The surface we set out to cover was a mostly helical patch on a phage gp6-like head-tail connector protein from Ligilactobacillus, where aromatic and other greasy side chains lay among polar ones. Our binder was a helical miniprotein of 65 residues. Every structure and every effect on binding here was computed, and none was measured.

The target's sequence was: MEKDDFINSMLTYLHLDDDPETMQELTAIVDGSIATIINGINQSLTYDDLKADNQFIMALRTLVTQTYYDRELANGYSFGFLSYVAPLQAKYSEVGNDDETDS

The binder started as: SIEEEIEFAKEHFTEEEIKENLETKKDFLKELKKKPPSKKNDENILMAIIAIYILKKALEEKEKQ

Each round was compared with the parent sequence, meaning the best design up to that point.

We began with E5R, in the binder's first helix. Glu5 rested on the target's Phe79 and hydrogen bonded to the backbone of Gly80. The mutation was worth a look, because it was predicted to impair binding. The variant had no reliable pose, but arginine, longer and oppositely charged, was probably a poor substitute for an acceptor facing the target's backbone.

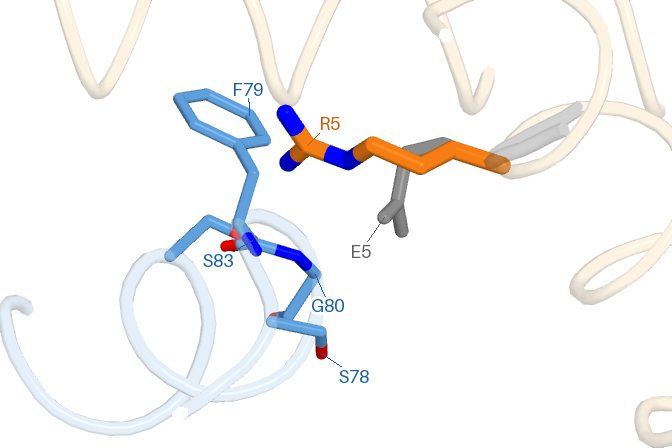
E5R laid onto the parent's pose near the target's Phe79 and Gly80, with the old side chain gray, the new one orange and target residues blue. Throughout, dashed lines are the polar contacts of just the one model drawn; the discussion ignores those that don't recur across predictions.

Next came E20K, in the second helix, where Glu20 lay against the target's Asn54 and hydrogen bonded to it. Introducing it lowered the predicted affinity. The complex could not be modelled with confidence, so the contacts offered no explanation, and the result spoke only for lysine in this particular sequence.

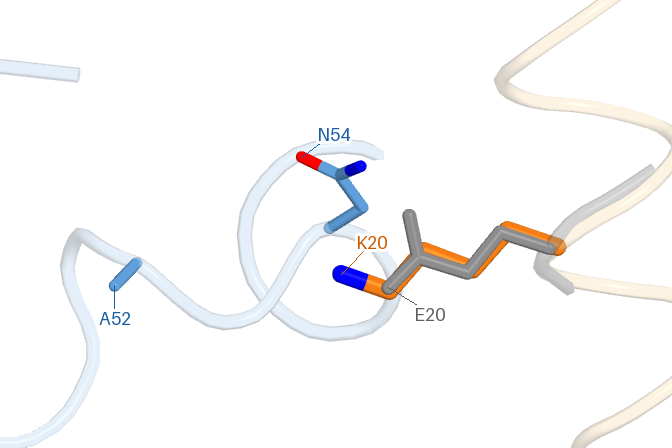
E20K laid onto the parent's pose near the target's Ala52 and Asn54.

H12W changed a first-helix histidine whose backbone hydrogen bonded to the target's Arg61. When we introduced it, what we saw was looser predicted binding. Again the placement was uncertain. A backbone bond needs no particular side chain, so the bulk of tryptophan's double ring was a plausible cause.

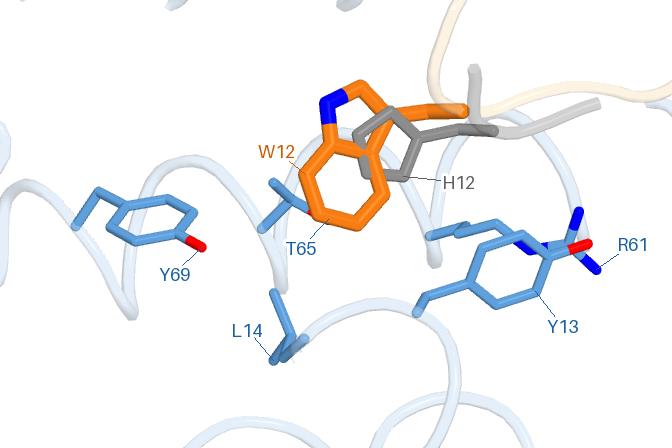
H12W among the target's Tyr13, Leu14, Arg61, Thr65 and Tyr69.

In E5D+K25S+F28N, the glutamate at the target's Phe79 and Gly80 changed along with two second-helix residues. Lys25 lay on the target's Ser83 and Tyr84, and Phe28 covered Ala86, Pro87 and Ala90. With these in the parent sequence, modelled binding declined. No trustworthy pose emerged. All three replacements were smaller and polar, which may have removed useful packing, though we could not blame any one.

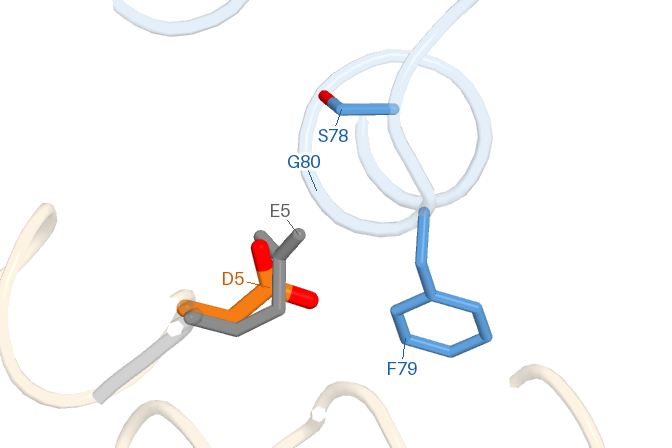
E5D laid onto the parent's pose beside the target's Ser78, Phe79 and Gly80.

L55V shortened a third-helix leucine that only grazed the target's Met58 and Tyr84. For the binder carrying it, the predicted association was strongly favored over the parent sequence. Val55 merely brushed Tyr84, but elsewhere the binder's His12 gained packing on Thr65, Glu17 on Met58 and Asn21 on Tyr84. Perhaps a smaller side chain let the other helices settle closer to the target. This became the parent sequence.

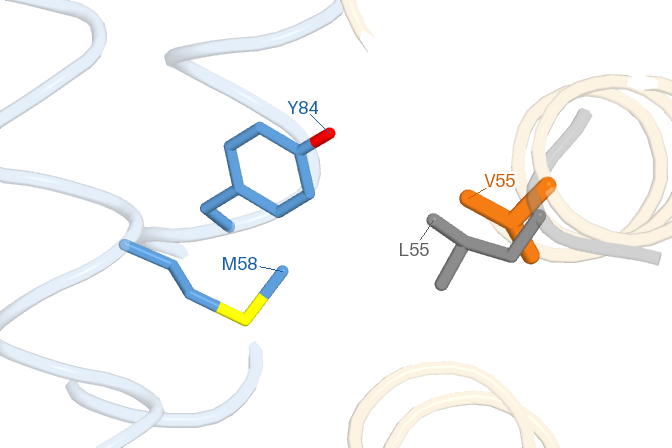
L55V near the target's Met58 and Tyr84.

F8W+H12Y altered two first-helix rings. Phe8 sat on the target's Thr62 and Thr65, while His12 touched Tyr13 and Thr65 and kept its backbone bond to Arg61. The pair was worth a look, because it severely impaired computed binding. We had no dependable pose to inspect, but enlarging neighboring rings may have crowded the area around Thr65.

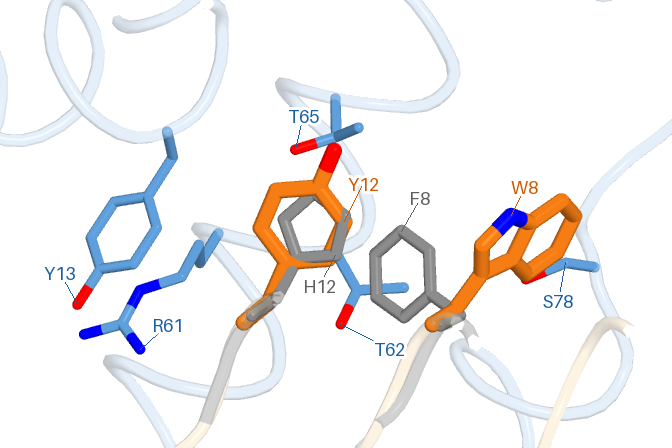
F8W+H12Y laid onto the parent's pose near the target's Tyr13, Arg61, Thr62 and Thr65.

H12Q+N21S+K25H changed that same histidine, the lysine on the target's Ser83 and Tyr84, and second-helix Asn21, which hydrogen bonded to Gln55 and leaned on Met58 and Tyr84. Introducing the set lowered the expected affinity. Gln12 added a backbone bond to Tyr13 but left Thr65. Ser21 left Tyr84, while His25 bonded to Gln55 and touched Tyr84 and Pro87. In the binder's third helix, Met47 lost the target's Ala86 and Ala51 lost Phe79. The new hydrogen bonds apparently did not repay the lost packing.

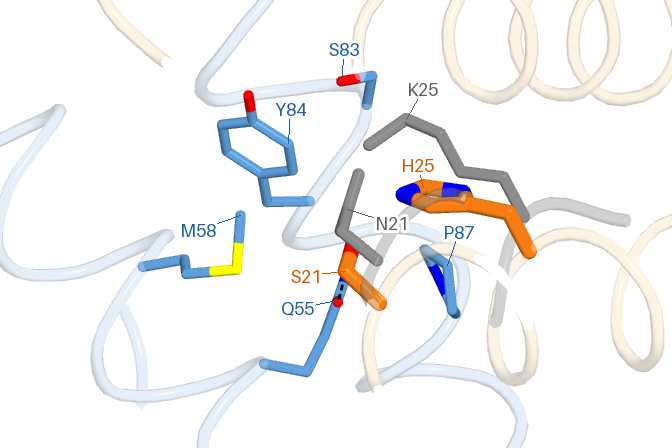
N21S+K25H with the target's Gln55, Met58, Ser83, Tyr84 and Pro87.

We then had K25H alone, replacing the lysine that stretched over the target's Ser83 and Tyr84. What we saw in the prediction was looser binding. His25 touched only Ser83, and the binder's Met47 again lost Ala86. In this setting, the shorter ring seemed to pick up nothing to replace lysine's reach to Tyr84.

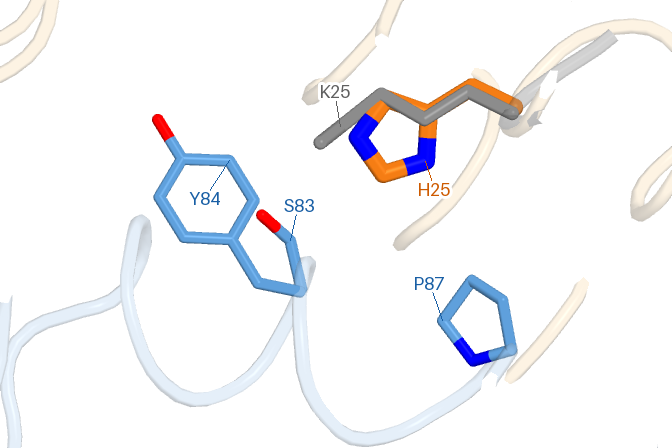
K25H beside the target's Ser83, Tyr84 and Pro87.

H12F+K25H+V55S changed the histidine on the target's Tyr13, Thr65 and Arg61, the lysine on Ser83 and Tyr84, and the valine skimming Tyr84. When these entered the parent sequence, predicted binding improved. Phe12 kept histidine's contacts, His25 bonded to the backbone of Ser83 and lay on Pro87, and Ser55 made no lasting contact. The binder's Met47 lost Ala86, and its Ala51 lost Phe79. A greasier ring at position 12 may have suited Tyr13 and the methyl group of Thr65, but the credit belonged to the set, which we carried forward whole.

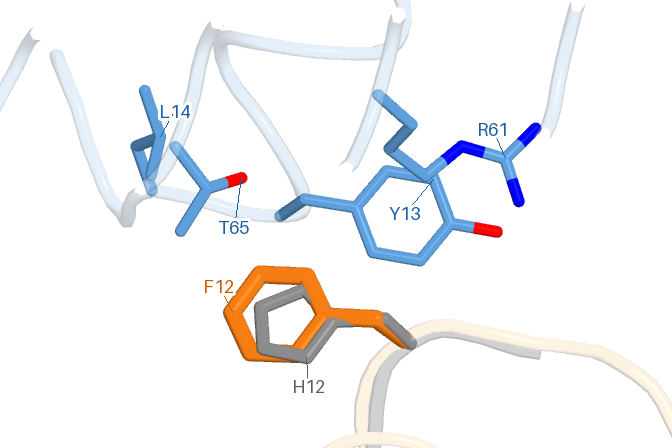
H12F among the target's Tyr13, Leu14, Arg61 and Thr65.

E5Y+E17D+E20N replaced three glutamates. Glu5 met the target's Phe79 and Gly80, and Glu20 bonded to Asn54. Glu17, in the second helix, lay on Met58 and formed a salt bridge with Arg61. For this binder, the modelled association was heavily disfavored relative to the parent sequence. Tyr5 spread over Ser78, Phe79 and Gly80, bonding to the backbone of Phe79 instead. Asp17 bonded to Asn54 but gave up Met58 and Arg61, and Asn20 hardly reached Asn54. Aspartate was probably too short for the salt bridge, though that was only one of the losses.

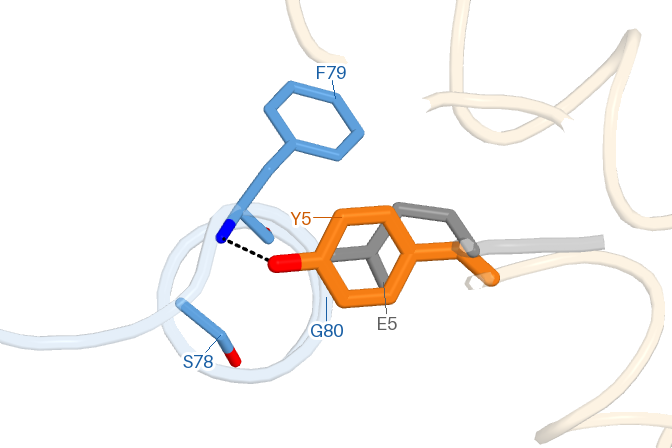
E5Y against the target's Ser78, Phe79 and Gly80.

F13Y+N21D changed the binder's loop residue Phe13, nestled against the target's Met58, Arg61 and Tyr84, and Asn21, which bonded to Gln55 and touched Met58 and Tyr84. The pair was worth a look, because it was predicted to impair binding badly. The new tyrosine kept its packing and added hydrogen bonds to Thr62 and the backbone of Met58. Asp21 kept its packing but lost Gln55. The binder's His25 shifted from Pro87 to Tyr84, and its Ala51 regained Phe79. Burying a hydroxyl and a charge beside Met58 may have cost more in shed water than the new bonds returned.

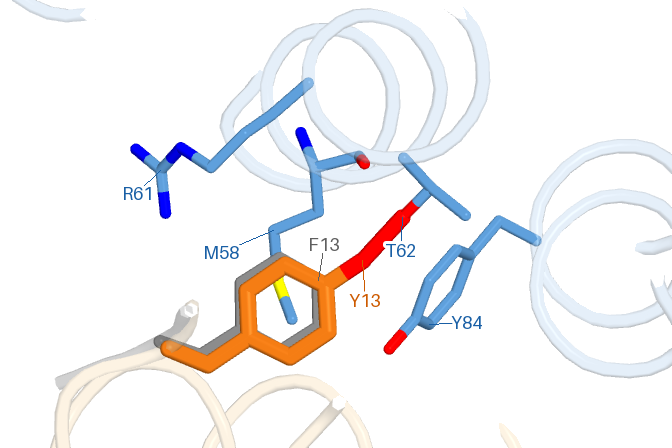
The binder's F13Y with the target's Met58, Arg61, Thr62 and Tyr84.

E11R reversed the charge of a first-helix residue that scarcely met the target's Tyr13. Introducing it kept the predicted affinity about where it was. Arg11 was just as marginal, presumably facing mostly solvent, and we kept the parent sequence.

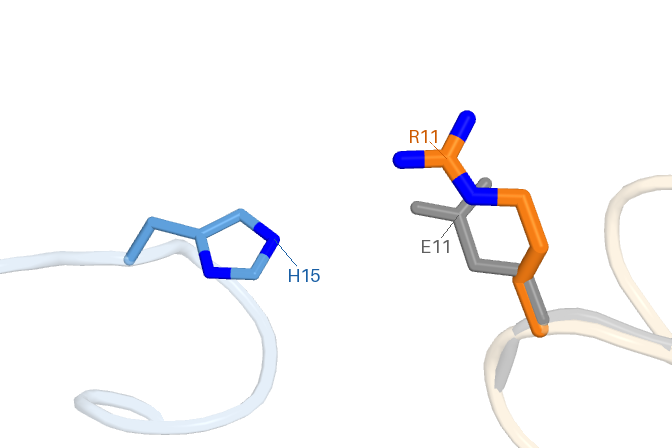
E11R near the target's His15.

F8H replaced the ring that covered the target's Thr62 and Thr65. When we introduced it, what we saw was looser computed binding. His8 held on to Thr62 but lost Thr65. As a single mutation, this was good evidence that the two threonines preferred phenylalanine's broader, less polar face.

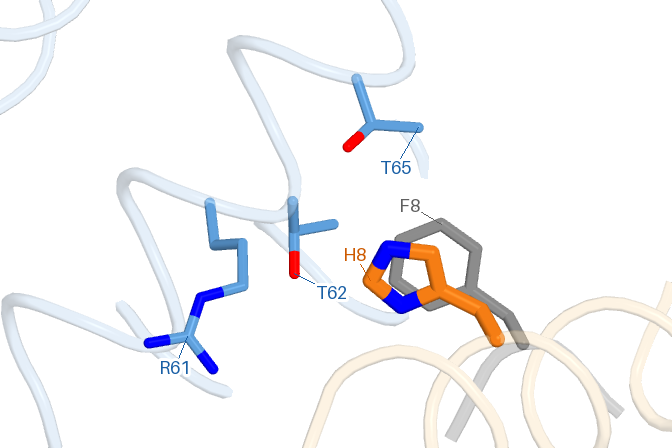
F8H beside the target's Arg61, Thr62 and Thr65.

E5R+F12Y+E20T changed the glutamate at the target's Phe79 and Gly80, the phenylalanine at Tyr13, Thr65 and Arg61, and the glutamate at Asn54. With all three in the parent sequence, predicted binding declined steeply. The model could not settle on a pose. Arg5 had fared poorly alone, and tyrosine at position 12 had been in an earlier losing pair, so either might have contributed, as might Thr20.

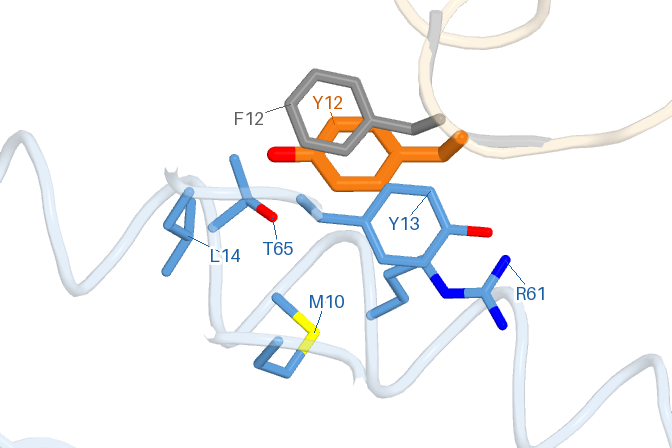
F12Y laid onto the parent's pose near the target's Tyr13, Leu14, Arg61 and Thr65.

In E17A+H25W+N44T, Glu17 had held the target's Met58 and Arg61, His25 had met Ser83 and Pro87, and third-helix Asn44 had just brushed Ala86. For the binder carrying these, the expected association was disfavored relative to the parent sequence. Trp25 kept the bond to the Ser83 backbone and covered Ser83, Ala86 and Pro87, while Thr44 had no stable contact. Ala17 offered only a backbone bond to Asn54, and the binder's Glu20 lost its own bond there. Losing the Arg61 salt bridge may have outweighed the extra packing.

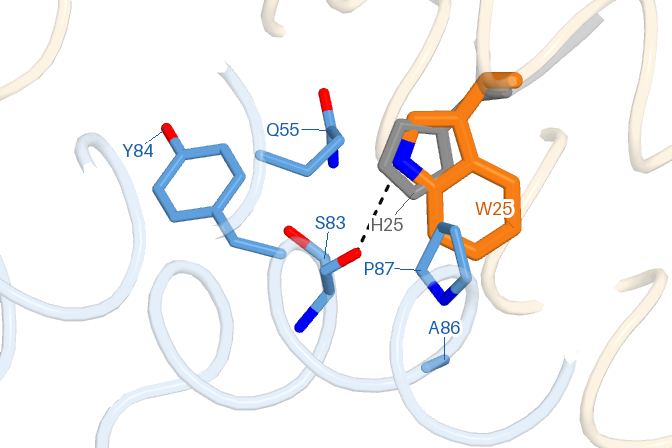
H25W with the target's Ser83, Tyr84, Ala86 and Pro87.

M47I+I49K lay in the third helix. Met47 rested on the target's Phe79, Leu82 and Ser83, whereas Ile49 had no persistent contact. The pair was worth a look, because it hardly moved predicted binding. Ile47 kept Phe79 and Ser83 but let go of Leu82, and Lys49 stayed clear of the target. Isoleucine seemed an adequate hydrophobic substitute, although opposing effects could have cancelled. Neither mutation was kept from this round.

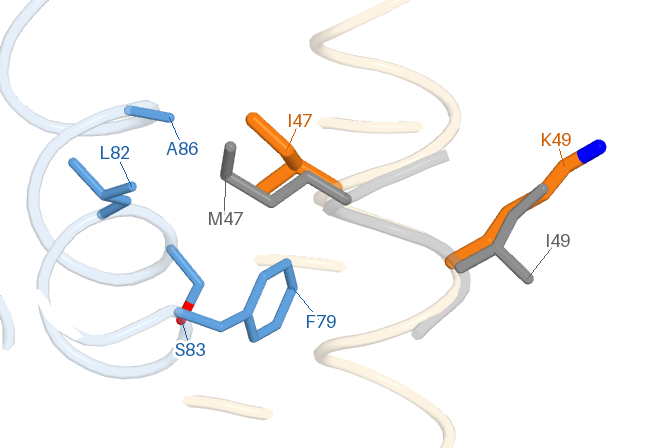
M47I+I49K, shown with the target's Phe79, Leu82, Ser83 and Ala86.

E11A trimmed the glutamate at the fringe of the target's Tyr13. Introducing it left the modelled affinity essentially unchanged. Ala11 still grazed Tyr13. With acidic, basic and small residues all comparable, this position appeared to contribute little, and the parent sequence stood.

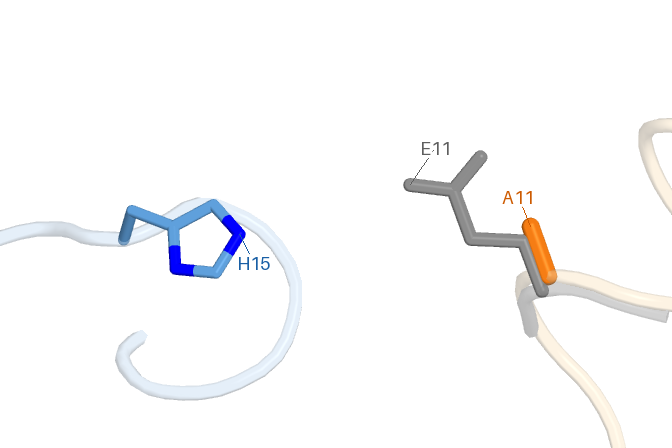
E11A near the target's His15.

E20K+M47I changed the glutamate bonded to the target's Asn54 and the methionine on Phe79, Leu82 and Ser83. When we introduced both, what we saw was much tighter predicted binding. Lys20 lay against Asn54 without a hydrogen bond, Ile47 covered Phe79 and Ser83, and the binder's Glu17 gained a backbone bond to Asn54. These modest changes did not explain so large a gain. E20K alone had hurt the starting design, and M47I had been neutral alongside I49K, so the benefit probably depended on the pairing or on the mutations already in place. This became the parent sequence.

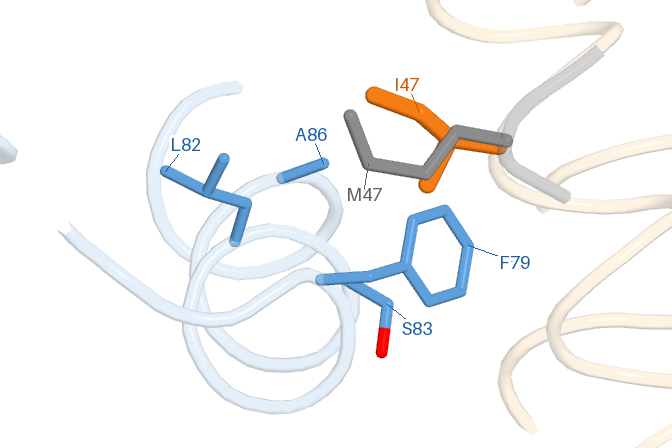
M47I beside the target's Phe79, Leu82, Ser83 and Ala86.

F12E+K20A replaced the ring that lay on the target's Tyr13 and Thr65, with its backbone bonded to Arg61, and the lysine against Asn54. When the pair entered the parent sequence, computed binding declined sharply. Ala20 still touched Asn54, and Glu12 kept the backbone bond but lost both Tyr13 and Thr65. The missing aromatic packing was the likelier cause, though the mutations were not separated.

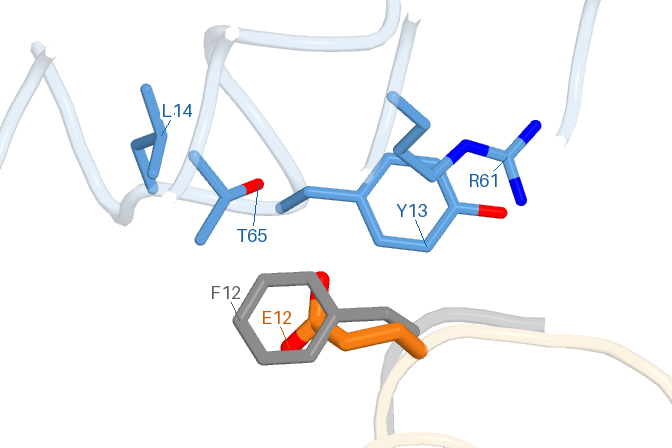
F12E among the target's Tyr13, Leu14, Arg61 and Thr65.

The best design overall was therefore the one that came out of E20K+M47I. It differed from the start by H12F+E20K+K25H+M47I+L55S, had a confidently modelled interface, and was predicted to bind far better.

Its sequence was: SIEEEIEFAKEFFTEEEIKKNLETHKDFLKELKKKPPSKKNDENILIAIIAIYISKKALEEKEKQ

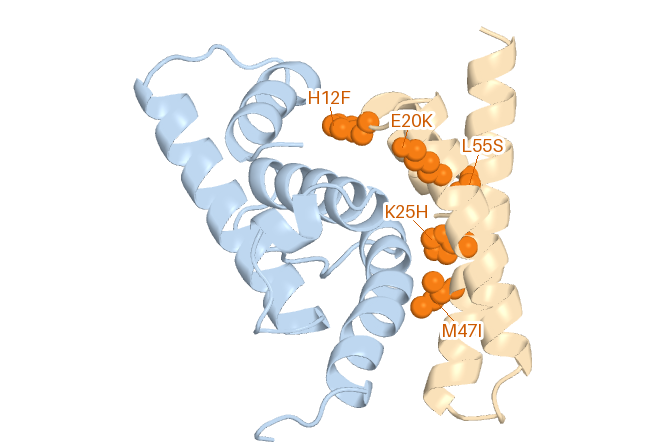
The whole final complex, with the target pale blue, the binder pale orange and the side chains that differ from the start as orange spheres.

So what did this target want from a binder? The predictions favored phenylalanine at binder positions 8, 12 and 13, covering the target's Tyr13, Met58, Arg61, Thr62, Thr65 and Tyr84. Designs with larger or more polar replacements for those rings fared worse, though often with other mutations present. The best design also laid Phe28 over the target's Ala86, Pro87 and Ala90, and gathered Ile47, Ile50 and Ile54 around its Phe79, although the latter two isoleucines were never varied.

Among the binder's polar residues, the predictions favored keeping Glu5 at the backbone of the target's Gly80, Glu17 with the reach and charge to meet Arg61, and neutral Asn21 at Gln55. They favored a residue smaller than leucine at binder position 55 and were indifferent to the changes at position 11. The binder's Lys20 by the target's Asn54, and its His25 by Ser83 and Pro87, were favored only in company, each having lost when tried alone. Above all, the predictions argued against trading hydrophobic packing or the Arg61 salt bridge for extra hydrogen bonds.